# Antibody recognition of SdhE

The target was the FAD assembly factor SdhE.

Target sequence: MNDDSSAAAAQRKRLYWHSRRGMWELDLLLIPFLEARYDDLEASDQAAFRALLEEEDQDLFAWMMRREWPEDPERRRIVQMIVEHAESTDNDSRRAL

Starting antibody Fv, numbered sequentially along each chain: VH: EVQLVQSGAEVKKPGESLKISCKGSGYEFTYDSIGWVRQMPGKGLEWMGIILPIYSYSRYSPSFQGQVTISADKSITTAYLQWSSLKASDTAMYYCARRNEESFSNGLDLWGQGTLVTVSS VL: DIVMTQTPLSSPVTLGQPASISCRSSQSLVNYYGKNELSWLQQRPGQPPRLLIYEASKRDSGVPDRFSGSGAGTDFTLKISRVEAEDVGVYYCMQGLELPVTFGGGTKVEIK

A model of the two together, with the target as the first chain:
């Protein structure tokens, strides 16, 4: 029981570290999505998110800033979810985050 | 030419509202974050907050959260910094600065010329 | 918030002599890719800040090579090999690893 909680906490820490890319634009999109949505995703979408984090920042930036879309359907799906989160949430950060 | 041009100096009284602007030109405004920096007279630099214009997503330094509003209008490539009720302690120079979309580093490579705000009785 | 501590507060320098400015962060500035998210800014009298150095050691476009940055992790240094009259101003270190951005307190470089 504690081992499962500890493993989940460790995984979340690794995902947070991986989601922080060192470009503010990417950090502002990836990290809020991880915090708000990841735990409730289907397993296949969770795997797609983890795979997305292996992409280069140039590609991530182009996708997240809506300059391009991924050709791969699984990438396209997870990128769309992240963009929709940014567009549809009350992420008015003038308030407490 | 690539530039950030800020609105002109302001002289205000405590309690008045104010909205100052930062207009980007010569680059694709929508994709770069814009930060706001305060410099009180004779003091150093203080980060106020950042906006990502494509999503109208703002994030504030804790000491400025609830004190100012950062917004943007993509259609006229302009970011804004706004107070609903100025205090004398808001007397300062205010800069906007951008993170370059073509850089994968968080250097602020472009700065506006500054807007001097003076709040006095 | 990451605290940035900058020394000295003032650096009076004879024209043509070197200047050295230290910046220390309260935690490592190394990002996911192993890069140090530390920048140096120059603010000449009456002017906005100007980027000099990013990633601890890379000069921004148009910055003279007499400016050099070094260091890693939590300790960083800006050096001006031969101070010129145009180098008078205040220099700030800035961390870009995490928001909110934080700055060092500044170092005033002046000709004595």
């Amino acid at each position: 029981m504690n081992d499962d909680s500890s493993a989940a906490a460790a995984q979340r820490k690794r995902l947070y570290w991986h989601s922080r890319r060192g470009m503010w634009e990417l950090d502002l999109l990836l990290i809020p999505f991880l915090e708000a949505r990841y735990d409730d995703l289907e397993a296949s979408d969770q795997a797609a998110f983890r795979a997305l984090l292996e992409e280069e920042d140039q590609d991530l930036f182009a996708w997240m800033m809506r300059r391009e879309w991924p050709e791969d359907p699984e990438r396209r799906r997870i990128v769309q979810m992240i963009v929709e989160h940014a567009e549809s949430t009350d992420n008015d950060s003038r308030r407490a985050l | 030419e690539v530039q950030l041009v800020q609105s002109g100096a302001e002289v205000k009284k405590p309690g008045e509202s104010l909205k100052i602007s930062c207009k980007g030109s010569g680059y694709e405004f929508t994709y770069d974050s814009i930060g706001w920096v305060r410099q009180m007279p004779g003091k150093g630099l203080e980060w106020m907050g950042i906006i990502l214009p494509i999503y109208s997503y703002s994030r504030y330094s804790p000491s400025f959260q609830g004190q100012v509003t950062i917004s943007a209008d993509k259609s006229i490539t302009t970011a804004y910094l706004q107070w609903s009720s100025l205090k004398a302690s808001d007397t300062a120079m205010y800069y906007c600065a951008r993170r370059n979309e073509e850089s994968f580093s968080n250097g602020l490579d472009l700065w506006g010329q500054g807007t001097l705000v003076t709040v006095s009785s | 918030d990451i605290v940035m501590t900058q020394t000295p507060l003032s650096s009076p320098v004879t024209l043509g002599q070197p200047a050295s400015i230290s910046c220390r962060s309260s935690q490592s500035l190394v990002n996911y890719y192993g890069k140090n998210e530390l920048s140096w800014l120059q603010q000449r009298p009456g002017q906005p800040p100007r980027l000099l150095i990013y990633e601890a050691s890379k000069r921004d476009s148009g910055v003279p090579d007499r400016f050099s940055g070094s260091g890693a992790g939590t300790d960083f240094t800006l050096k001006i090999s031969r101070v010129e009259a145009e180098d008078v101003g205040v220099y700030y270190c800035m961390q870009g690893l995490e928001l909110p951005v934080t700055f060092g307190g500044g170092t005033k470089v002046e000709i004595k």

All structures and binding effects here are computed predictions, and experiments might show otherwise.

## Round 1

There was reason to expect that heavy-chain Y57W/F104N/N106L weakened binding relative to the start, which was retained. The tryptophan reached the target's L29, A86 and R94, but the other new side chains found no steady partner. Heavy-chain F104 had rested against target M23, D57 and Q58, and heavy-chain N106 had hydrogen-bonded to the target backbone at G22 and W24. These CDR-H3 losses probably outweighed any gain.

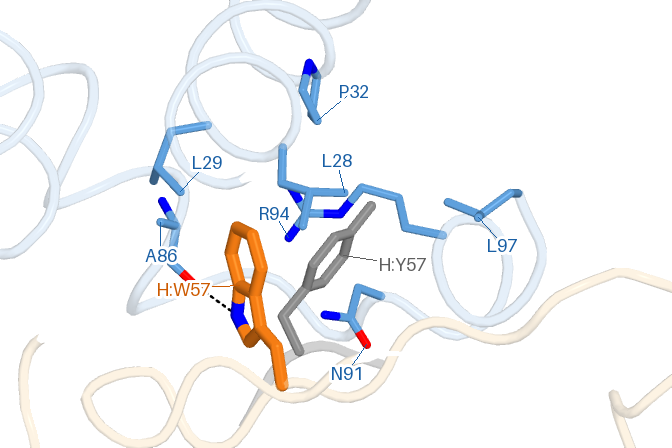
Heavy-chain Y57W is shown with the old side chain gray, the new one orange, and target residues including L28, L29, A86 and R94 blue. These views use one predicted model apiece and draw its polar contacts as dashes; the text goes by what most predictions agree on, which may be fewer bonds.

## Round 2

Heavy-chain Y31T/N106S with light-chain E98Q was worth a look, because it left predicted binding about unchanged. The threonine gained a hydrogen bond to target R67, while the serine stayed against target W24 without the asparagine's backbone bonds. The glutamine replaced a salt bridge to target R20 with a hydrogen bond. Gains and losses may have cancelled, and the starting design stayed.

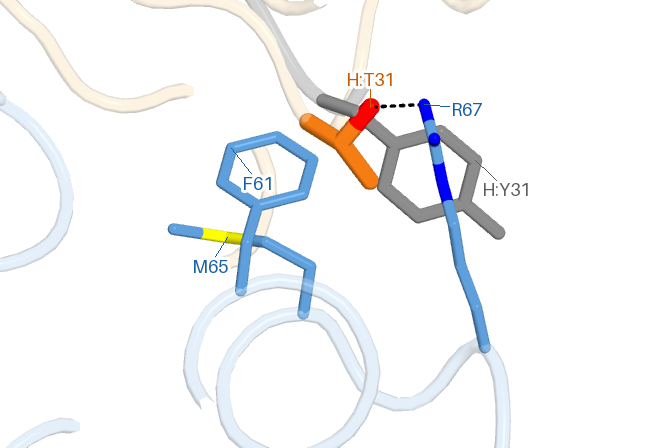
Heavy-chain Y31T is shown beside target F61, M65 and R67.

## Round 3

With heavy-chain Y31T/S103R in place, the target was predicted to be engaged better than by the starting design, and both mutations were carried forward. The threonine kept the tyrosine's contact with target M65 and again hydrogen-bonded to R67. The arginine had no steady partner, though nearby heavy-chain S105 gained a backbone bond to target G22 as heavy-chain N106 lost its own. Either the threonine's polar contact or an adjustment of CDR-H3 could have helped.

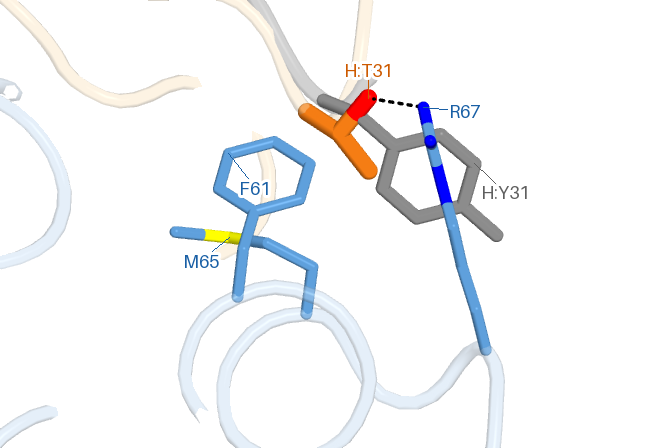
Target F61, M65 and R67 are drawn around heavy-chain Y31T.

## Round 4

Heavy-chain Y55F/F104V/N106L was expected to bind more weakly than the best design so far and was dropped. Phenylalanine preserved the ring contacts with target L29, V83, A86 and E87 but lacked the hydroxyl that had bonded to the M64 backbone. The valine and leucine lost hold of the region around target M23, and heavy-chain R99 lost its salt bridge to target E25. Any of these losses could have contributed.

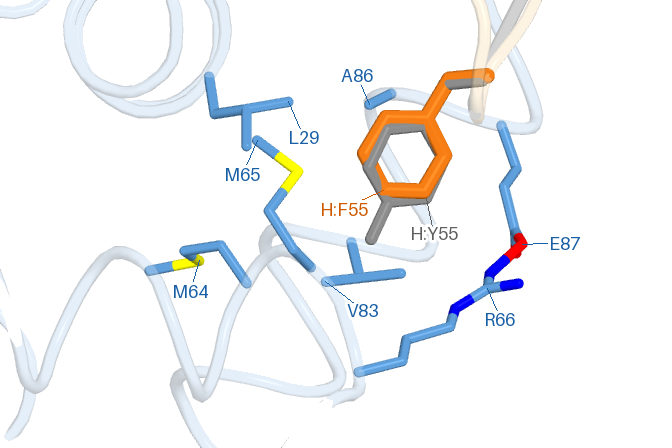
Heavy-chain Y55F is shown with target residues including L29, M64, V83 and E87.

## Round 5

Heavy-chain I50G/F104Y/L108Y merited attention because it greatly impaired predicted binding, and it was not kept. Both tyrosines retained their predecessors' contacts, and the one at 104 added a hydrogen bond to target Q58. Glycine, however, removed the side chain that had lain against target W24 and L28, and heavy-chain W47 also parted from W24. A gap in this hydrophobic cluster was a plausible cause.

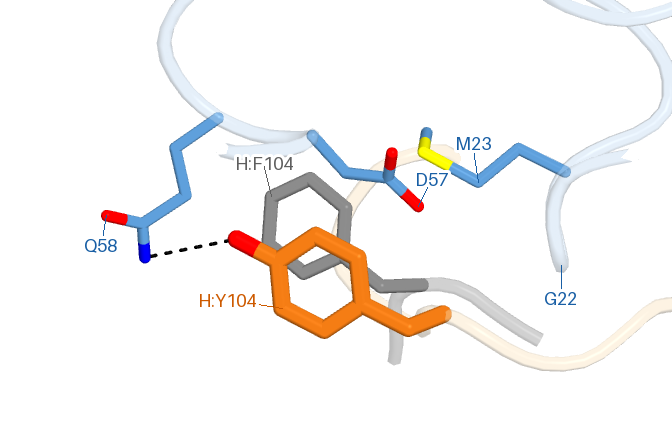
Heavy-chain F104Y appears with target G22, M23, D57 and Q58.

## Round 6

With heavy-chain D32A/Y57F/S58T in place, modelled binding improved, and this became the best design so far. Alanine removed a negative charge close to target E25, presumably easing repulsion. Phenylalanine stayed on target L28 and exchanged P32 and N91 for L29, A86 and R94, while the threonine only grazed that arginine. The separate contributions were not resolved.

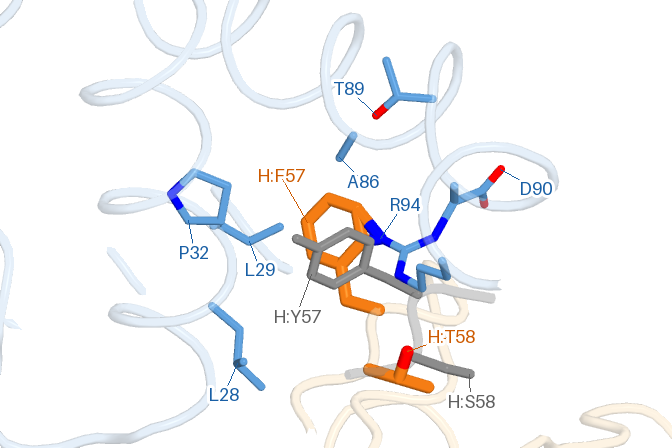
Heavy-chain Y57F/S58T is shown with target residues including L28, L29, A86 and R94.

## Round 7

There was reason to expect that heavy-chain S33Y/L52W/S56H made binding much weaker, so it was set aside. The tyrosine still hydrogen-bonded to target E25, but the serine's backbone bond was gone, as was the bond from heavy-chain position 56 to target R94. Although the tryptophan reached target F61, the antibody shifted, and heavy-chain W47 and R99 left target W24. The space around target E25 seemed too tight for both large rings.

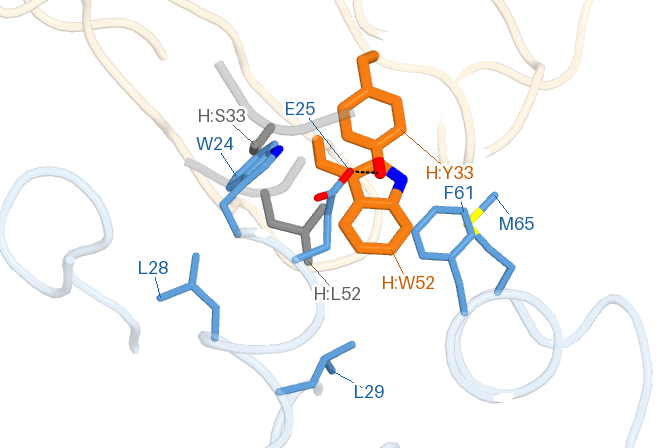
Heavy-chain S33Y/L52W is shown with target residues including W24, E25, F61 and M65.

## Round 8

Heavy-chain S33V with light-chain E37K/G96F deserved a look, because predicted binding fell sharply; none was retained. Valine kept the backbone bond to target E25 but had no hydroxyl to offer its carboxylate. The lysine leaned against target G22, and the phenylalanine touched target W24 without the glycine's backbone hydrogen bond. Added bulk apparently could not replace well-placed polar contacts.

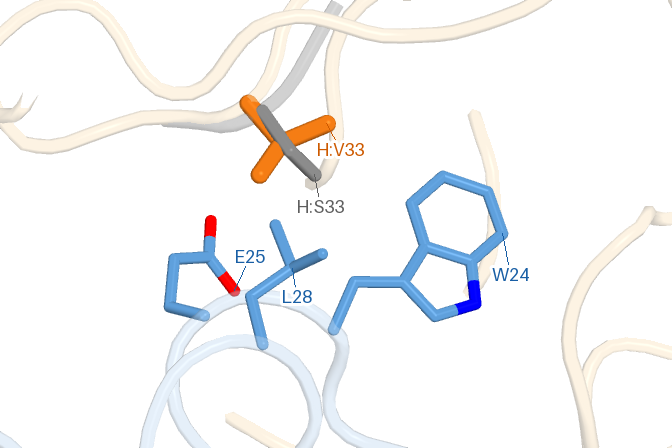
Heavy-chain S33V is drawn beside target W24, E25 and L28.

## Round 9

With heavy-chain F57Q/N106F in place, predicted engagement was far poorer than for the best design so far, which stood. Glutamine traded the ring's contacts with target L28, L29, A86 and R94 for a hydrogen bond to T89, probably a poor exchange on a largely nonpolar patch. The new phenylalanine touched target W24 but could not bond to its backbone as the asparagine had.

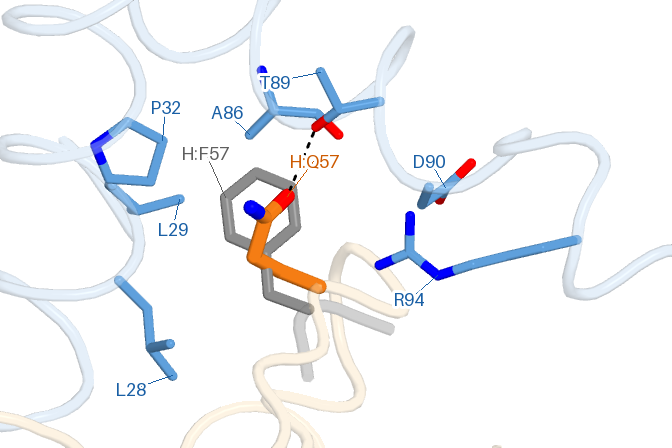
Heavy-chain F57Q appears with target residues including L28, L29, A86 and T89.

## Round 10

Heavy-chain S56Y/R99Y with light-chain L97E was expected to weaken binding and went no further. Replacing the arginine removed its salt bridge to target E25 and its contacts with M23 and W24, while the glutamate lost the leucine's contact with target R20. The antibody moved, and heavy-chain S33 no longer hydrogen-bonded to target E25. This suggested that the partners of that carboxylate helped set the binding orientation.

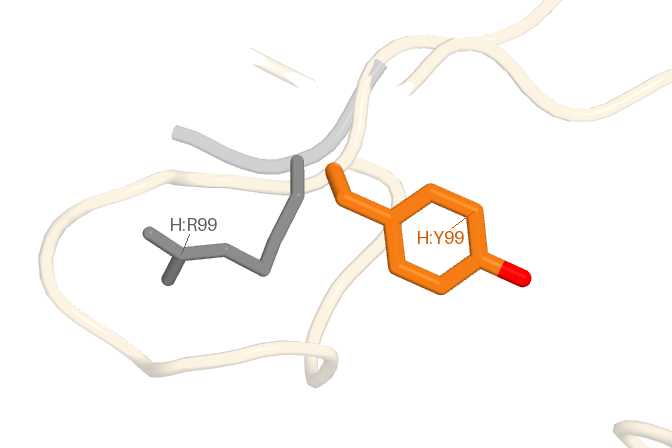
Heavy-chain R99Y is shown with the old binder laid onto the new pose and no target residue close enough to draw.

## Round 11

Heavy-chain A32Q/F57Y with light-chain V101A merited attention because it improved predicted binding, and all three mutations were carried forward. Glutamine kept heavy-chain position 32 neutral and only brushed target E25. The restored tyrosine lay against target L28, P32 and R94, and the smaller alanine still reached target W24. Heavy-chain T31 also gained contact with target F61, but these modest changes did not clearly explain the improvement.

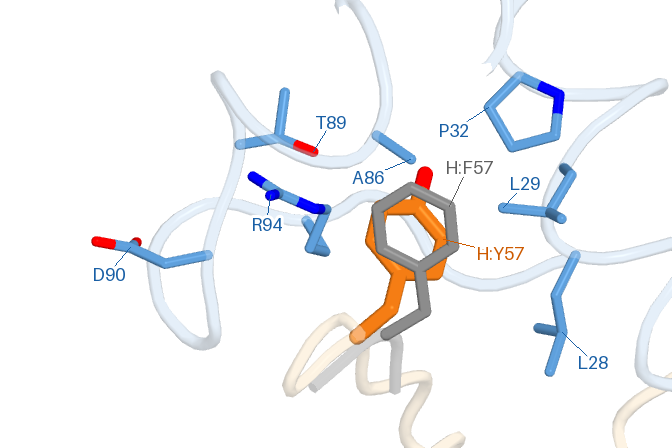
Heavy-chain F57Y is shown with target residues including L28, P32 and R94.

## Round 12

With heavy-chain L52G/I54V and light-chain E98D in place, modelled binding was far weaker, and the variant was dropped. Valine still touched target M65, and aspartate preserved the salt bridge to target R20. The leucine, however, had spanned target E25, L29 and M65, whereas glycine scarcely reached the target. That lost packing was a likely cause, along with the loss of the bond from heavy-chain T31 to target R67.

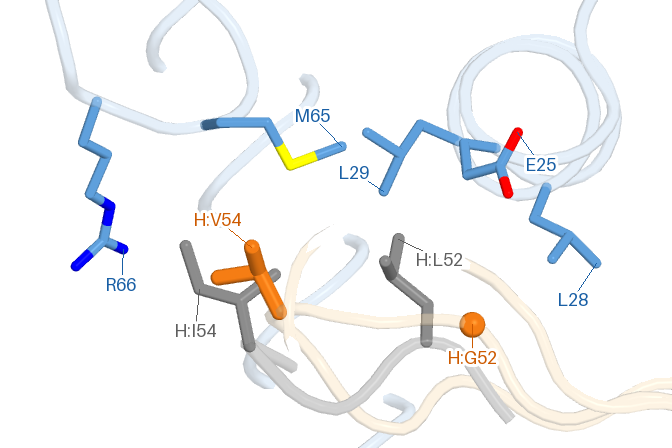
Heavy-chain L52G/I54V appears with target E25, L28, L29, M65 and R66.

## Round 13

There was reason to expect that heavy-chain Q32H with light-chain Y32R/E37Q made binding weaker, so it was not adopted. The histidine remained marginal to the interface, and both new light-chain residues gained hydrogen bonds to the target backbone. The arginine kept the tyrosine's contacts with target W17 and H18 but brought positive charge close to target R21. Repulsion may have outweighed the added bonds.

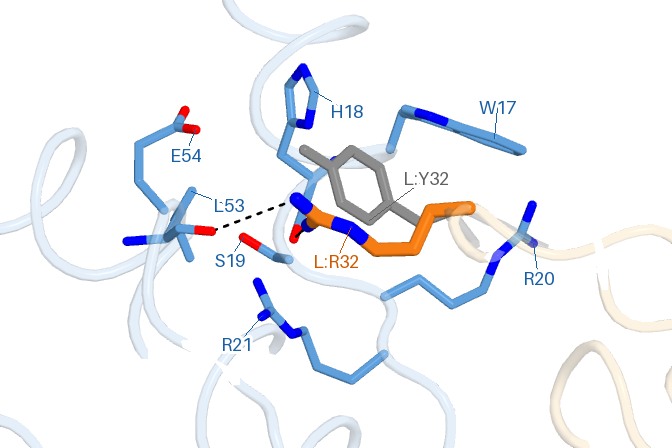
Light-chain Y32R is shown with target residues including W17, H18, R21 and L53.

## Round 14

Heavy-chain S33D/Y55R with light-chain E98R was worth examining, because it severely impaired predicted binding; it was discarded. The complex could not be modelled reliably, so only the old contacts offered clues. Aspartate would have faced the like charge of target E25, and the light-chain arginine that of target R20. The heavy-chain arginine replaced a ring seated against target L29, V83 and A86.

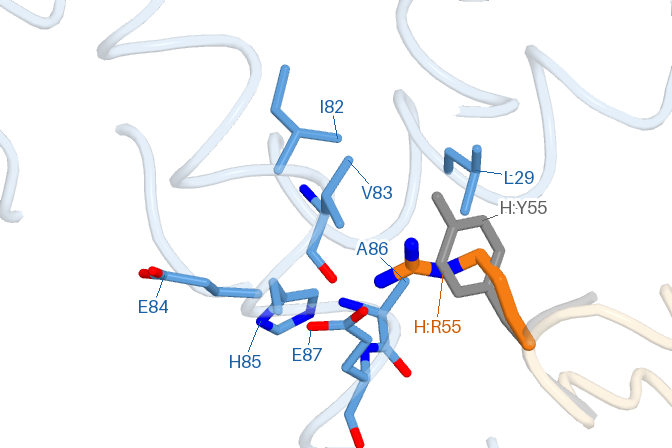
Heavy-chain Y55R is shown with the variant laid onto the earlier design's pose, near target residues including L29, V83, A86 and E87.

## Round 15

With light-chain Y33W/L99Y in place, the target was predicted to be engaged less well than by the best design so far, which was kept. Tryptophan preserved the hydrogen bond to target D57 but lost the one to R21. The new tyrosine only skimmed target W24, where leucine had fitted against both W24 and L28. Both larger side chains appeared to match their sites less closely.

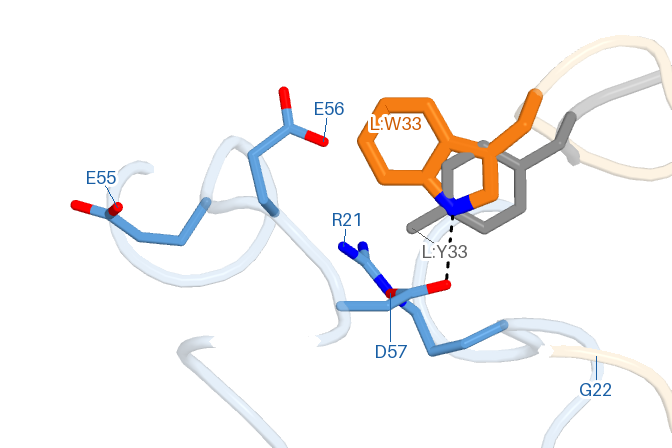
Light-chain Y33W is drawn with target residues including R21 and D57.

## Round 16

Heavy-chain I50L/Y55W was expected to weaken binding and was not carried forward. Tryptophan reproduced the tyrosine's contacts, including the bond to the target's M64 backbone. Leucine kept target W24 but lost L28, while heavy-chain W47 and L52 parted from target W24 and L29, respectively. Isoleucine's branching may have mattered, although the larger ring could also have disturbed the fit.

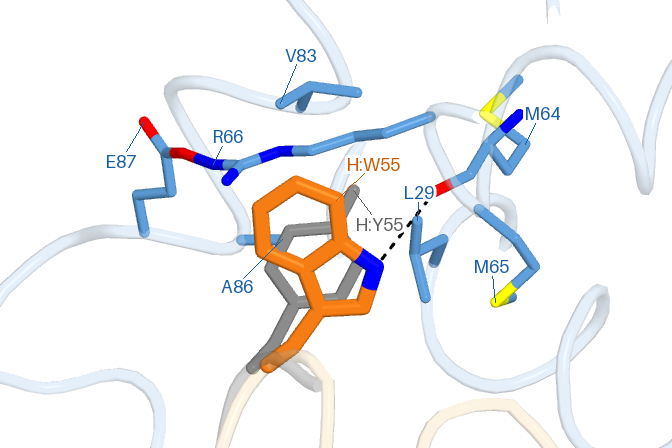
Heavy-chain Y55W appears with target residues including L29, M64, V83 and E87.

## The resulting design

The best design overall came from round 11 and was predicted to bind far better than the start, with a confidently modelled interface. It carried heavy-chain Y31T/D32Q/S58T/S103R and light-chain V101A.

Final sequence: VH: EVQLVQSGAEVKKPGESLKISCKGSGYEFTTQSIGWVRQMPGKGLEWMGIILPIYSYTRYSPSFQGQVTISADKSITTAYLQWSSLKASDTAMYYCARRNEERFSNGLDLWGQGTLVTVSS VL: DIVMTQTPLSSPVTLGQPASISCRSSQSLVNYYGKNELSWLQQRPGQPPRLLIYEASKRDSGVPDRFSGSGAGTDFTLKISRVEAEDVGVYYCMQGLELPATFGGGTKVEIK

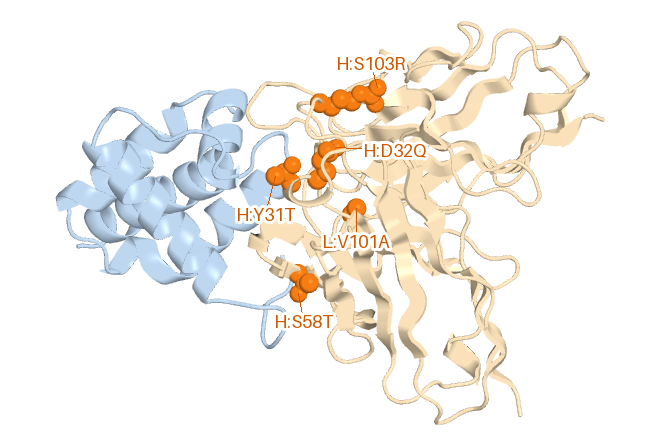
The whole final complex is shown with the target pale blue, the binder pale orange and the side chains that differ from the start as orange spheres.

## What SdhE wants from a binder

Because mutations came in groups, preferences at single positions remain inferences. The predictions favored a close hydrophobic fit around target W24 and L28, supplied by heavy-chain W47, I50 and L108 and light-chain L99 and A101. Heavy-chain L52 extended that surface toward target L29 and M65, alongside tyrosine at heavy-chain 55 and tyrosine or phenylalanine at 57. The ring of heavy-chain F104 covered target M23, D57 and Q58.

At target E25, they favored the small hydroxyl side chain of heavy-chain S33, the positive charge of heavy-chain R99, and alanine or glutamine at heavy-chain 32. Heavy-chain S105 and N106 and light-chain G96 supplied hydrogen bonds around target G22 and W24. Further out, heavy-chain T31 and E101 paired with target R67, light-chain E98 with target R20, and light-chain Y32 and Y33 with target H18, R21 and D57.

The predictions disfavored variants that placed glycine in the hydrophobic cluster, crowded heavy-chain 33 or 106 or light-chain 96, or brought like charges near target E25, R20 or R21. Extra hydrogen bonds did not rescue designs that gave up central packing.